User: How does a nanobody grip a site where charged and polar side chains on a helix lie right beside hydrophobic ones from the helix and a neighbouring strand? The target is the hydrogenase maturation factor HypA from a Lentisphaerota bacterium.

Target sequence: MHELAIATALAESLIEYMQKHNVKVSCAHVRVGLLSGIDPVALEFAWEPAVENFAGCGLENCKLKINQALLQHRCSECGKVFEFKNWQIECPECKKETLRRESGSEFVLESIEVEDV

Starting nanobody: QVQLVQSGGGLVQAGGSLRLSCAASVRDFSTLLIGWYRQAPGKQRELVADITRFDFTFYADSGKGRFTISRDNAKNTVYLQMNRLKPEDTAVYYCHAFSSGEDFIDAWGQGTQVTVSS

Folding the sequences together gives this model.
Amino acid sequence: MHELAIATALAESLIEYMQKHNVKVSCAHVRVGLLSGIDPVALEFAWEPAVENFAGCGLENCKLKINQALLQHRCSECGKVFEFKNWQIECPECKKETLRRESGSEFVLESIEVEDV
Amino acid sequence: QVQLVQSGGGLVQAGGSLRLSCAASVRDFSTLLIGWYRQAPGKQRELVADITRFDFTFYADSGKGRFTISRDNAKNTVYLQMNRLKPEDTAVYYCHAFSSGEDFIDAWGQGTQVTVSS
């Protein structure tokens, strides 16, 4: 995964939002799944160069905060959701091999902090 | 050329629910800033909710806590789930798609009437 391209796409999305809503975004919070193929450290380093591609667009001091999310699994027997760092097949409640992984590939702009302009 | 086709409006009693749909004919639906506006008689069109690329959602105060915007990229469709509807939610609802990229998009749906009876 090329983290600079992802950071650039995120910056573009924030600029569109700032223009539409007439606000300045001071911080963006992203949630990154463990199986997304996105390295959080590499994404963090790519943020400054990505923002520089849009000089004068209002992102110069915008911080990027990255939350790496655990893998969500749902038990087909009891319906409960469990989160693990790794693939799991056994439900902790049912003690059966009934877990199915339901997350891991996400990249989500979870929240932003804004200032009026 | 971008076309937005809306469905799901109608008449509902106060406290009821409706789901609005907006299907888009575009190549890069997942990259759009897309949302819902409404216009009541005698008032200006106002933003209700929108959703960005990477799924950040914004809700205007008028529907916060009652309305949910979502996007299904496989179906090129955005939804507005409206719960606990009030008579003041009565308006024509419009979907809007925007992109400032190489394929500039600034398109509106045809509008759908939502009427909430007391």
């Amino acid at each position: 995964m090329h983290e600079l391209a992802i950071a650039t796409a995120l910056a573009e999305s924030l600029i569109e939002y700032m223009q539409k809503h007439n606000v300045k975004v001071s911080c963006a919070h992203v949630r990154v799944g463990l199986l997304s193929g996105i390295d959080p450290v590499a994404l963090e380093f790519a943020w400054e160069p990505a923002v520089e591609n849009f000089a004068g667009c209002g992102l110069e001091n915008c911080k990027l905060k990255i939350n790496q999310a655990l893998l969500q699994h749902r038990c087909s027997e009891c319906g409960k959701v469990f989160e693990f760092k790794n693939w799991q097949i056994e439900c902790p409640e049912c003690k059966k091999e009934t877990l199915r992984r339901e997350s891991g590939s996400e990249f989500v702009l979870e929240s932003i902090e804004v200032e009026d302009v | 050329q971008v076309q937005l086709v809306q469905s799901g409006g109608g008449l509902v009693q106060a406290g009821g629910s409706l789901r609005l749909s907006c299907a888009a004919s575009v190549r890069d639906f997942s990259t759009l800033l897309i949302g819902w506006y409404r216009q009541a008689p005698g008032k200006q069109r106002e933003l209700v909710a929108d959703i960005t690329r990477f799924d950040f959602t914004f809700y205007a105060d008028s529907g916060k806590g009652r309305f949910t915007i979502s996007r299904d990229n496989a179906k090129n469709t955005v939804y507005l789930q409206m719960n606990r509807l009030k008579p003041e939610d009565t308006a024509v609802y419009y979907c809007h798609a925007f992109s400032s990229g190489e394929d500039f998009i600034d398109a509106w749906g045809q509008g759908t009437q939502v009427t909430v009876s007391s």

Model: It has to cover the hydrophobic surface while finding partners for the polar groups it buries. The site takes in the target helix from I6 to H21 and strand residues between F107 and I112. Numbering runs sequentially along each chain, without an antibody scheme. Every structure and outcome here is computed, and none is confirmed by experiment. Each candidate is compared with the incumbent, the best design so far.

User: Is F56D in the binder favourable or unfavourable for binding?

Model: Strongly unfavourable, by prediction. F56, in CDR2, rests against target Y17, L109, S111 and I112, spanning helix and strand. With aspartate there, no reliable binding arrangement emerges. A small charged group is probably a poor substitute for a ring on this mostly hydrophobic surface. The starting design remains the incumbent.

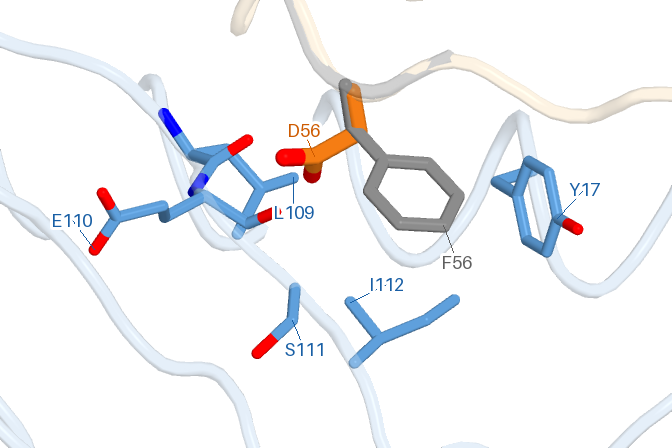
Binder mutation F56D, laid onto the earlier pose, with the old side chain gray, the new one orange and target Y17, L109, E110, S111 and I112 blue. Only one of the repeated predictions is pictured each time, with dashes for its possible hydrogen bonds; some don't hold up in repeat predictions, and the text doesn't count them.

User: If we make T52D, do we lose affinity?

Model: Yes, predicted affinity falls sharply. T52 in CDR2 lies against target Y17, whereas the aspartate candidate cannot be placed with confidence. The likely cost is putting a charge in a sheltered spot that holds a small neutral side chain. The mutation is dropped.

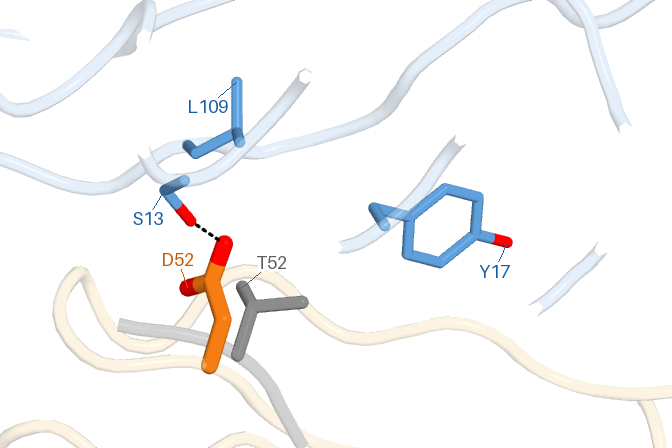
Binder mutation T52D with target S13, Y17 and L109.

User: Imagine a binder that differs from the incumbent only by D50S. How does its affinity compare?

Model: It is predicted to be far lower. D50 in CDR2 forms a salt bridge with target K20 and a hydrogen bond to target H21. Serine is shorter and uncharged, so it cannot replace the salt bridge, which may be why the modelled complex becomes uncertain. D50 stays.

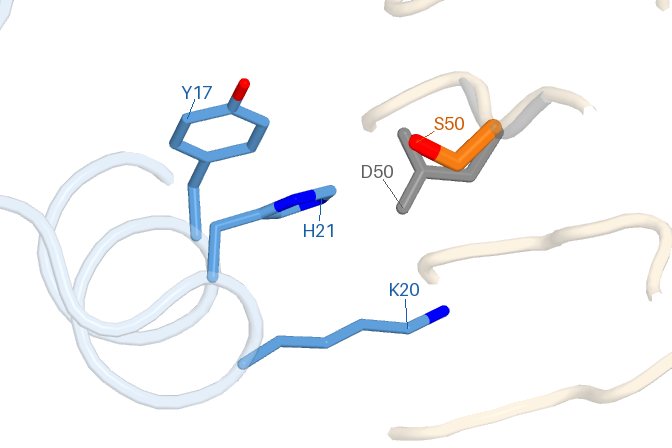
Binder mutation D50S, laid onto the earlier pose, with target Y17, K20 and H21.

User: Does S100D favour or disfavour binding?

Model: It heavily disfavours modelled binding. S100 in CDR3 hydrogen bonds to target E16 through both backbone and side chain. Aspartate would bring a negative charge up to that glutamate, so repulsion is a plausible cause. The candidate has no dependable pose and is set aside.

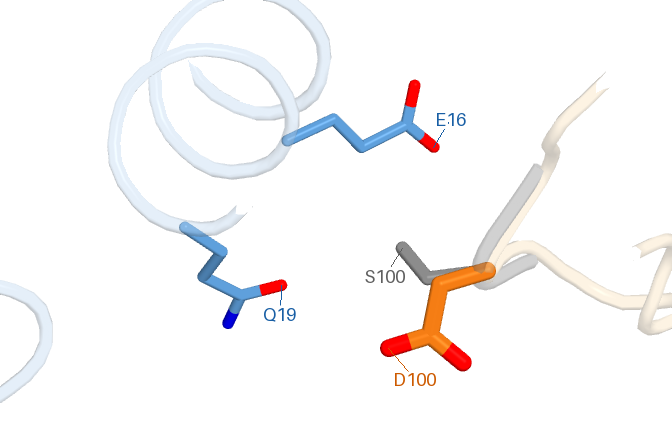
Binder mutation S100D, laid onto the earlier pose, with target E16 and Q19.

User: Do we lose affinity with L33F?

Model: Yes, a large loss is expected. L33 in CDR1 nestles against target E16 and K20, whose side chains offer hydrocarbon stems despite their charged tips. With phenylalanine, the binder's placement is unresolved. The rigid ring may fit there less well than leucine, and the starting design stands.

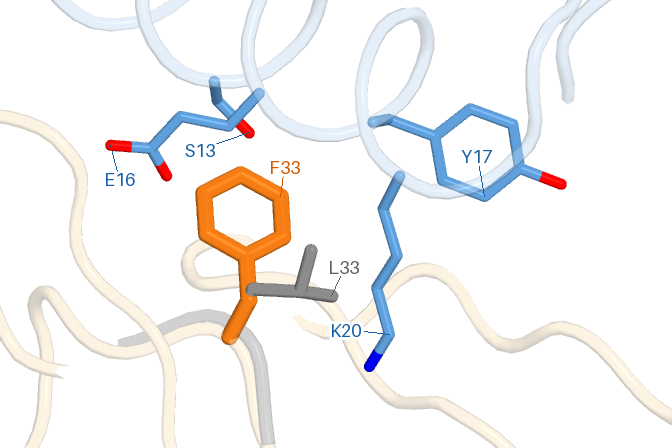
Binder mutation L33F, laid onto the earlier pose, with target S13, E16, Y17 and K20.

User: Suppose the only change is F54H. How does affinity compare?

Model: Predicted affinity is higher, and this candidate becomes the incumbent. F54 in CDR2 contacts target A9, L10, F107 and L109, with a hydrogen bond between its backbone and that of L109. H54 instead sits against target A9 and E12 and hydrogen bonds to E12.

The whole pose shifts. Binder framework residue L47 now meets target H21, binder T52 leaves target Y17 to touch and hydrogen bond with target S13, and binder F56 loses target Y17 and S111. Histidine keeps a flat ring while adding polar nitrogens, which seems to favour this new seating. The gain may belong to the whole rearrangement as much as to any one bond.

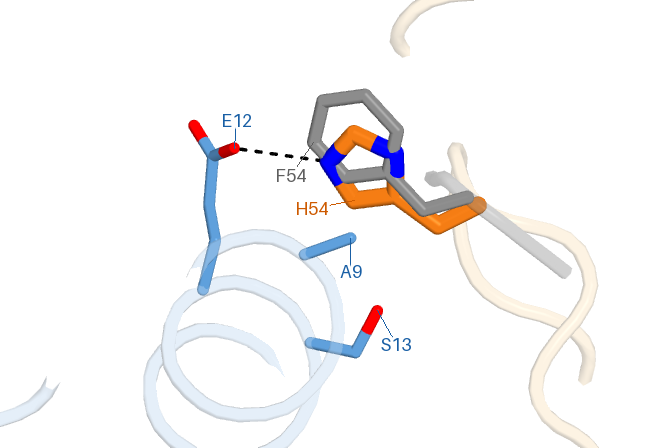
Mutation F54H, with the old binder laid onto the new pose, beside target A9, E12 and S13.

User: Is I105V favourable or unfavourable?

Model: Neither; it looks neutral in the prediction. This CDR3 position makes no consistent contact with the target as either isoleucine or valine, so trimming one carbon presumably matters little. The incumbent keeps I105.

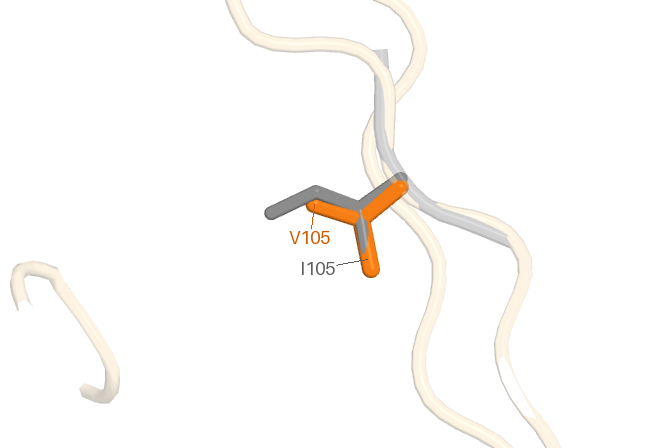
Binder mutation I105V, with no target residue close enough to be drawn.

User: If we make S100K, does affinity drop?

Model: No, computed affinity is about the same. In the shifted pose, binder S100 hydrogen bonds to target Q19, while lysine only grazes that residue. This suggests the hydrogen bond contributes little here. With no clear gain, S100 is retained.

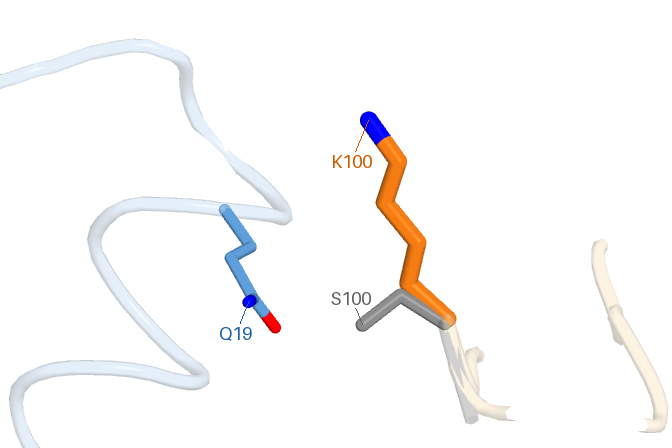
Binder mutation S100K with target Q19.

User: Picture the incumbent with just F98S added. Where does its affinity stand?

Model: Lower than the incumbent's, by prediction. F98 in CDR3 lies across target Q19 and K20, whereas serine scarcely reaches K20. Binder H54 also loses its packing against target E12, and binder S100 its hydrogen bond to target Q19. The large ring probably both covers this end of the helix and steadies other contacts, and it stays.

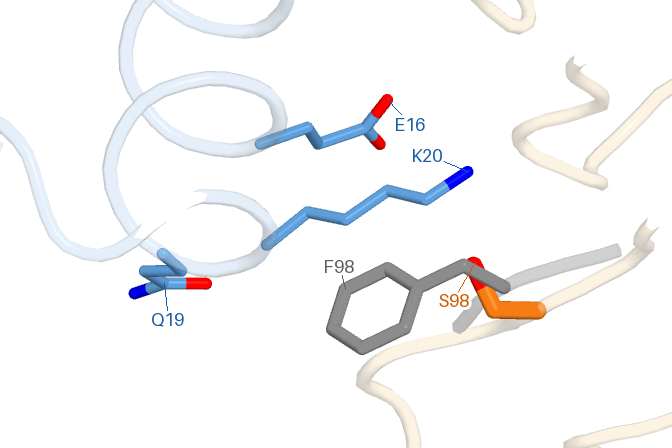
Binder mutation F98S with target E16, Q19 and K20.

User: Is H54S favourable or unfavourable for binding?

Model: Very unfavourable, as modelled. Binder H54 fits against target A9 and E12 and hydrogen bonds to E12, but serine makes only glancing contact with target A9 and S13. Polarity alone is apparently insufficient. Since phenylalanine also ranks below histidine, the position seems to reward reach and hydrogen bonding together. H54 is kept.

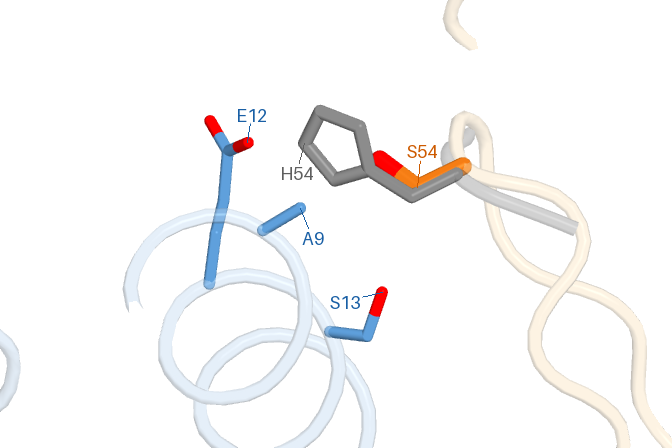
Binder mutation H54S with target A9, E12 and S13.

User: Does L33T cost us affinity?

Model: Yes, predicted affinity falls a long way. Threonine gains a hydrogen bond to target E16 but gives up leucine's packing against target E16 and K20. Binder R53 also loses its salt bridge and packing with target E16, and binder H54 its packing with target E12. The new bond appears to be poor compensation, so L33 remains.

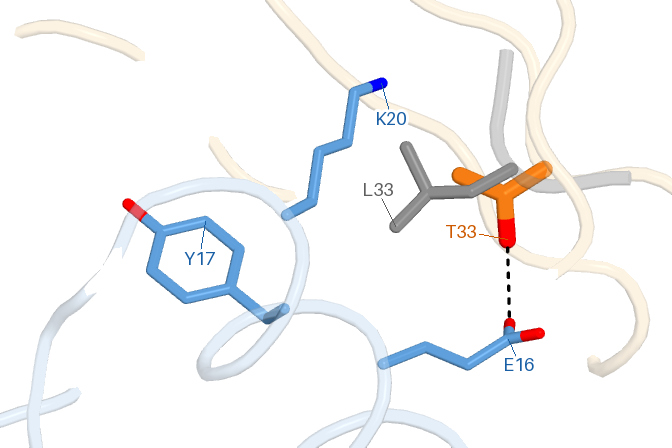
Binder mutation L33T with target E16, Y17 and K20.

User: How does a candidate differing only by T52H compare in affinity?

Model: Far lower affinity is expected. Binder T52 sits snugly against target S13 and hydrogen bonds to it, while the histidine candidate finds no convincing placement. Histidine can form hydrogen bonds too, so its bulk is the likelier problem. The incumbent is unchanged.

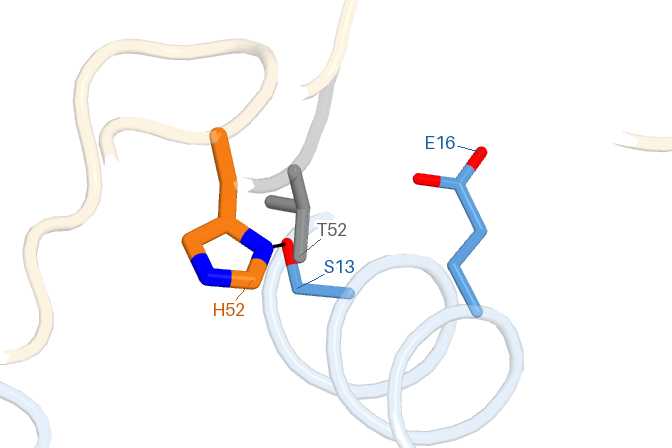
Binder mutation T52H with target S13 and E16.

User: Is T52S favourable or unfavourable?

Model: Favourable for predicted binding, and it joins F54H in a new incumbent. Serine keeps both the hydrogen bond and the close contact with target S13, while binder R53 stops packing against target E16 but retains their salt bridge. These contacts do not explain the gain. Possibly removing threonine's methyl group lets the hydroxyl settle more easily against the helix.

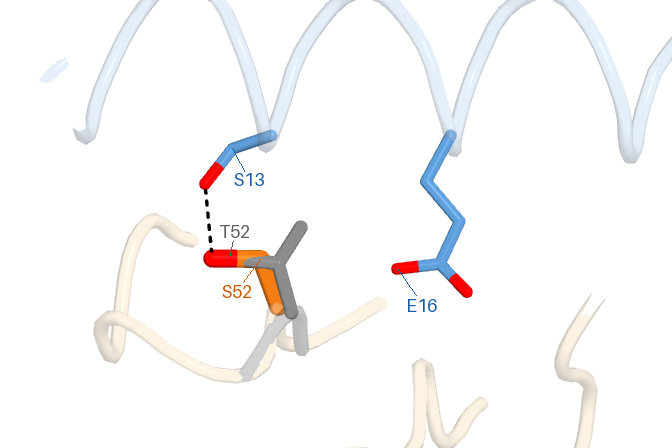
Binder mutation T52S with target S13 and E16.

User: If we make D50S in this incumbent, do we lose affinity?

Model: Yes, computed affinity drops steeply. Binder D50 still has its salt bridge to target K20 and hydrogen bond to target H21, and serine again leaves no trustworthy pose. The same result in both backgrounds suggests that this pairing anchors either seating. D50 is carried forward.

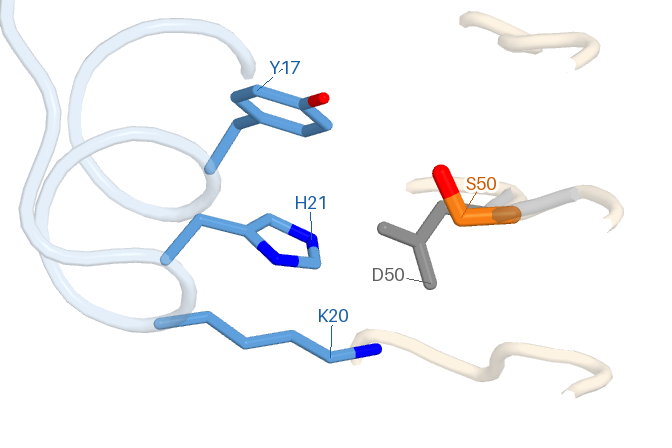
Binder mutation D50S, laid onto the incumbent's pose, with target Y17, K20 and H21.

User: Imagine L33Y as the sole difference. How does affinity compare?

Model: It is predicted to be lower. Tyrosine preserves leucine's contacts with target E16 and K20 and adds target Y17, and binder H96 now touches target K20. The added contacts do not account for a loss. As with phenylalanine, an aromatic ring may simply fit less comfortably than leucine, which stays.

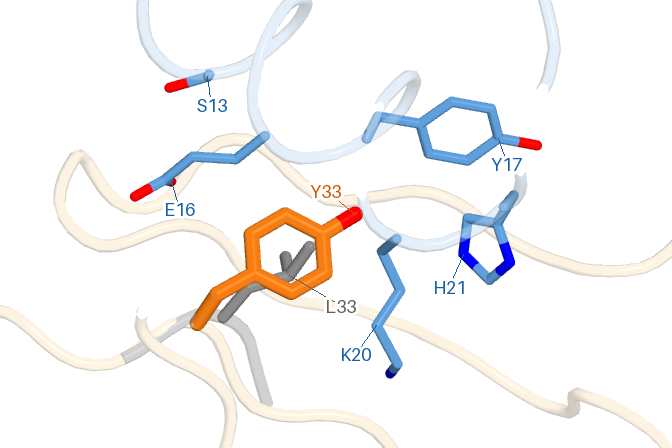
Binder mutation L33Y with target S13, E16, Y17, K20 and H21.

User: Does R53K favour or disfavour binding?

Model: Neither; modelled binding is roughly unchanged. R53 in CDR2 forms salt bridges with target E12 and E16, while lysine bridges to E12 and lies against it. A positive charge near target E12 may be enough, although no uncharged replacement tests that idea. The incumbent keeps R53.

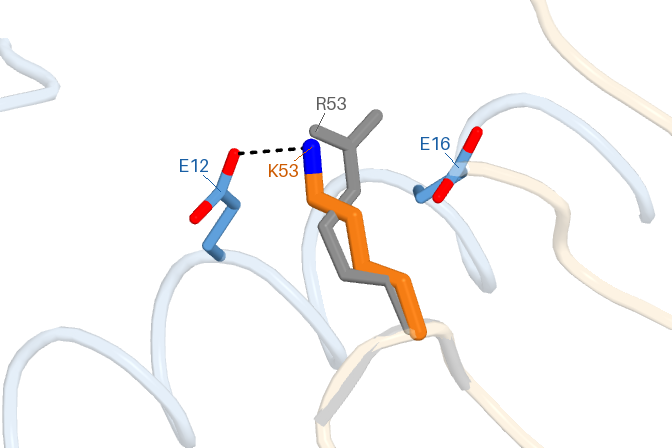
Binder mutation R53K with target E12 and E16.

User: Which design comes out best overall?

Model: The one carrying F54H and T52S. Its predicted binding is far better than the starting design's, and its interface is modelled with confidence.

Final sequence: QVQLVQSGGGLVQAGGSLRLSCAASVRDFSTLLIGWYRQAPGKQRELVADISRHDFTFYADSGKGRFTISRDNAKNTVYLQMNRLKPEDTAVYYCHAFSSGEDFIDAWGQGTQVTVSS

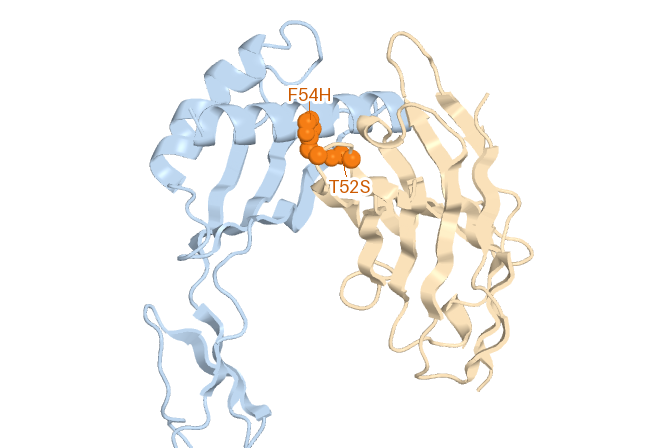
The whole final complex, with the target pale blue, the binder pale orange and the side chains changed by T52S and F54H as orange spheres.

User: What does this target want from a binder?

Model: The predictions favour well-matched polar partners along the helix, mostly from CDR2. They point to an aspartate at binder position 50 for target K20 and H21, a small hydroxyl side chain at 52 for target S13, and a histidine at 54 for target A9 and E12. At binder position 53, arginine and lysine serve about equally beside target E12.

They also favour hydrophobic cover around those pairs. Binder L33 supplies a medium aliphatic side chain against target E16 and K20, and binder F98 a large ring over target E16, Q19 and K20. In the final model, binder F56 covers target A9, L10, S13, F107 and L109, while binder F58 covers target L14, Y17, L109 and I112. Framework residues Y37 and L47 meet target K20 and H21 respectively, though neither they nor F58 are tested by mutation. In the shifted pose, the binder tolerates lysine at 100 and valine at 105.

On the binder, the predictions argue against removing the charge at 50, putting aspartate or histidine at 52, shrinking 54 or 98 to serine, and exchanging L33 for threonine or an aromatic residue. Aspartate at 56 or 100 is also strongly disfavoured, at least in the starting design.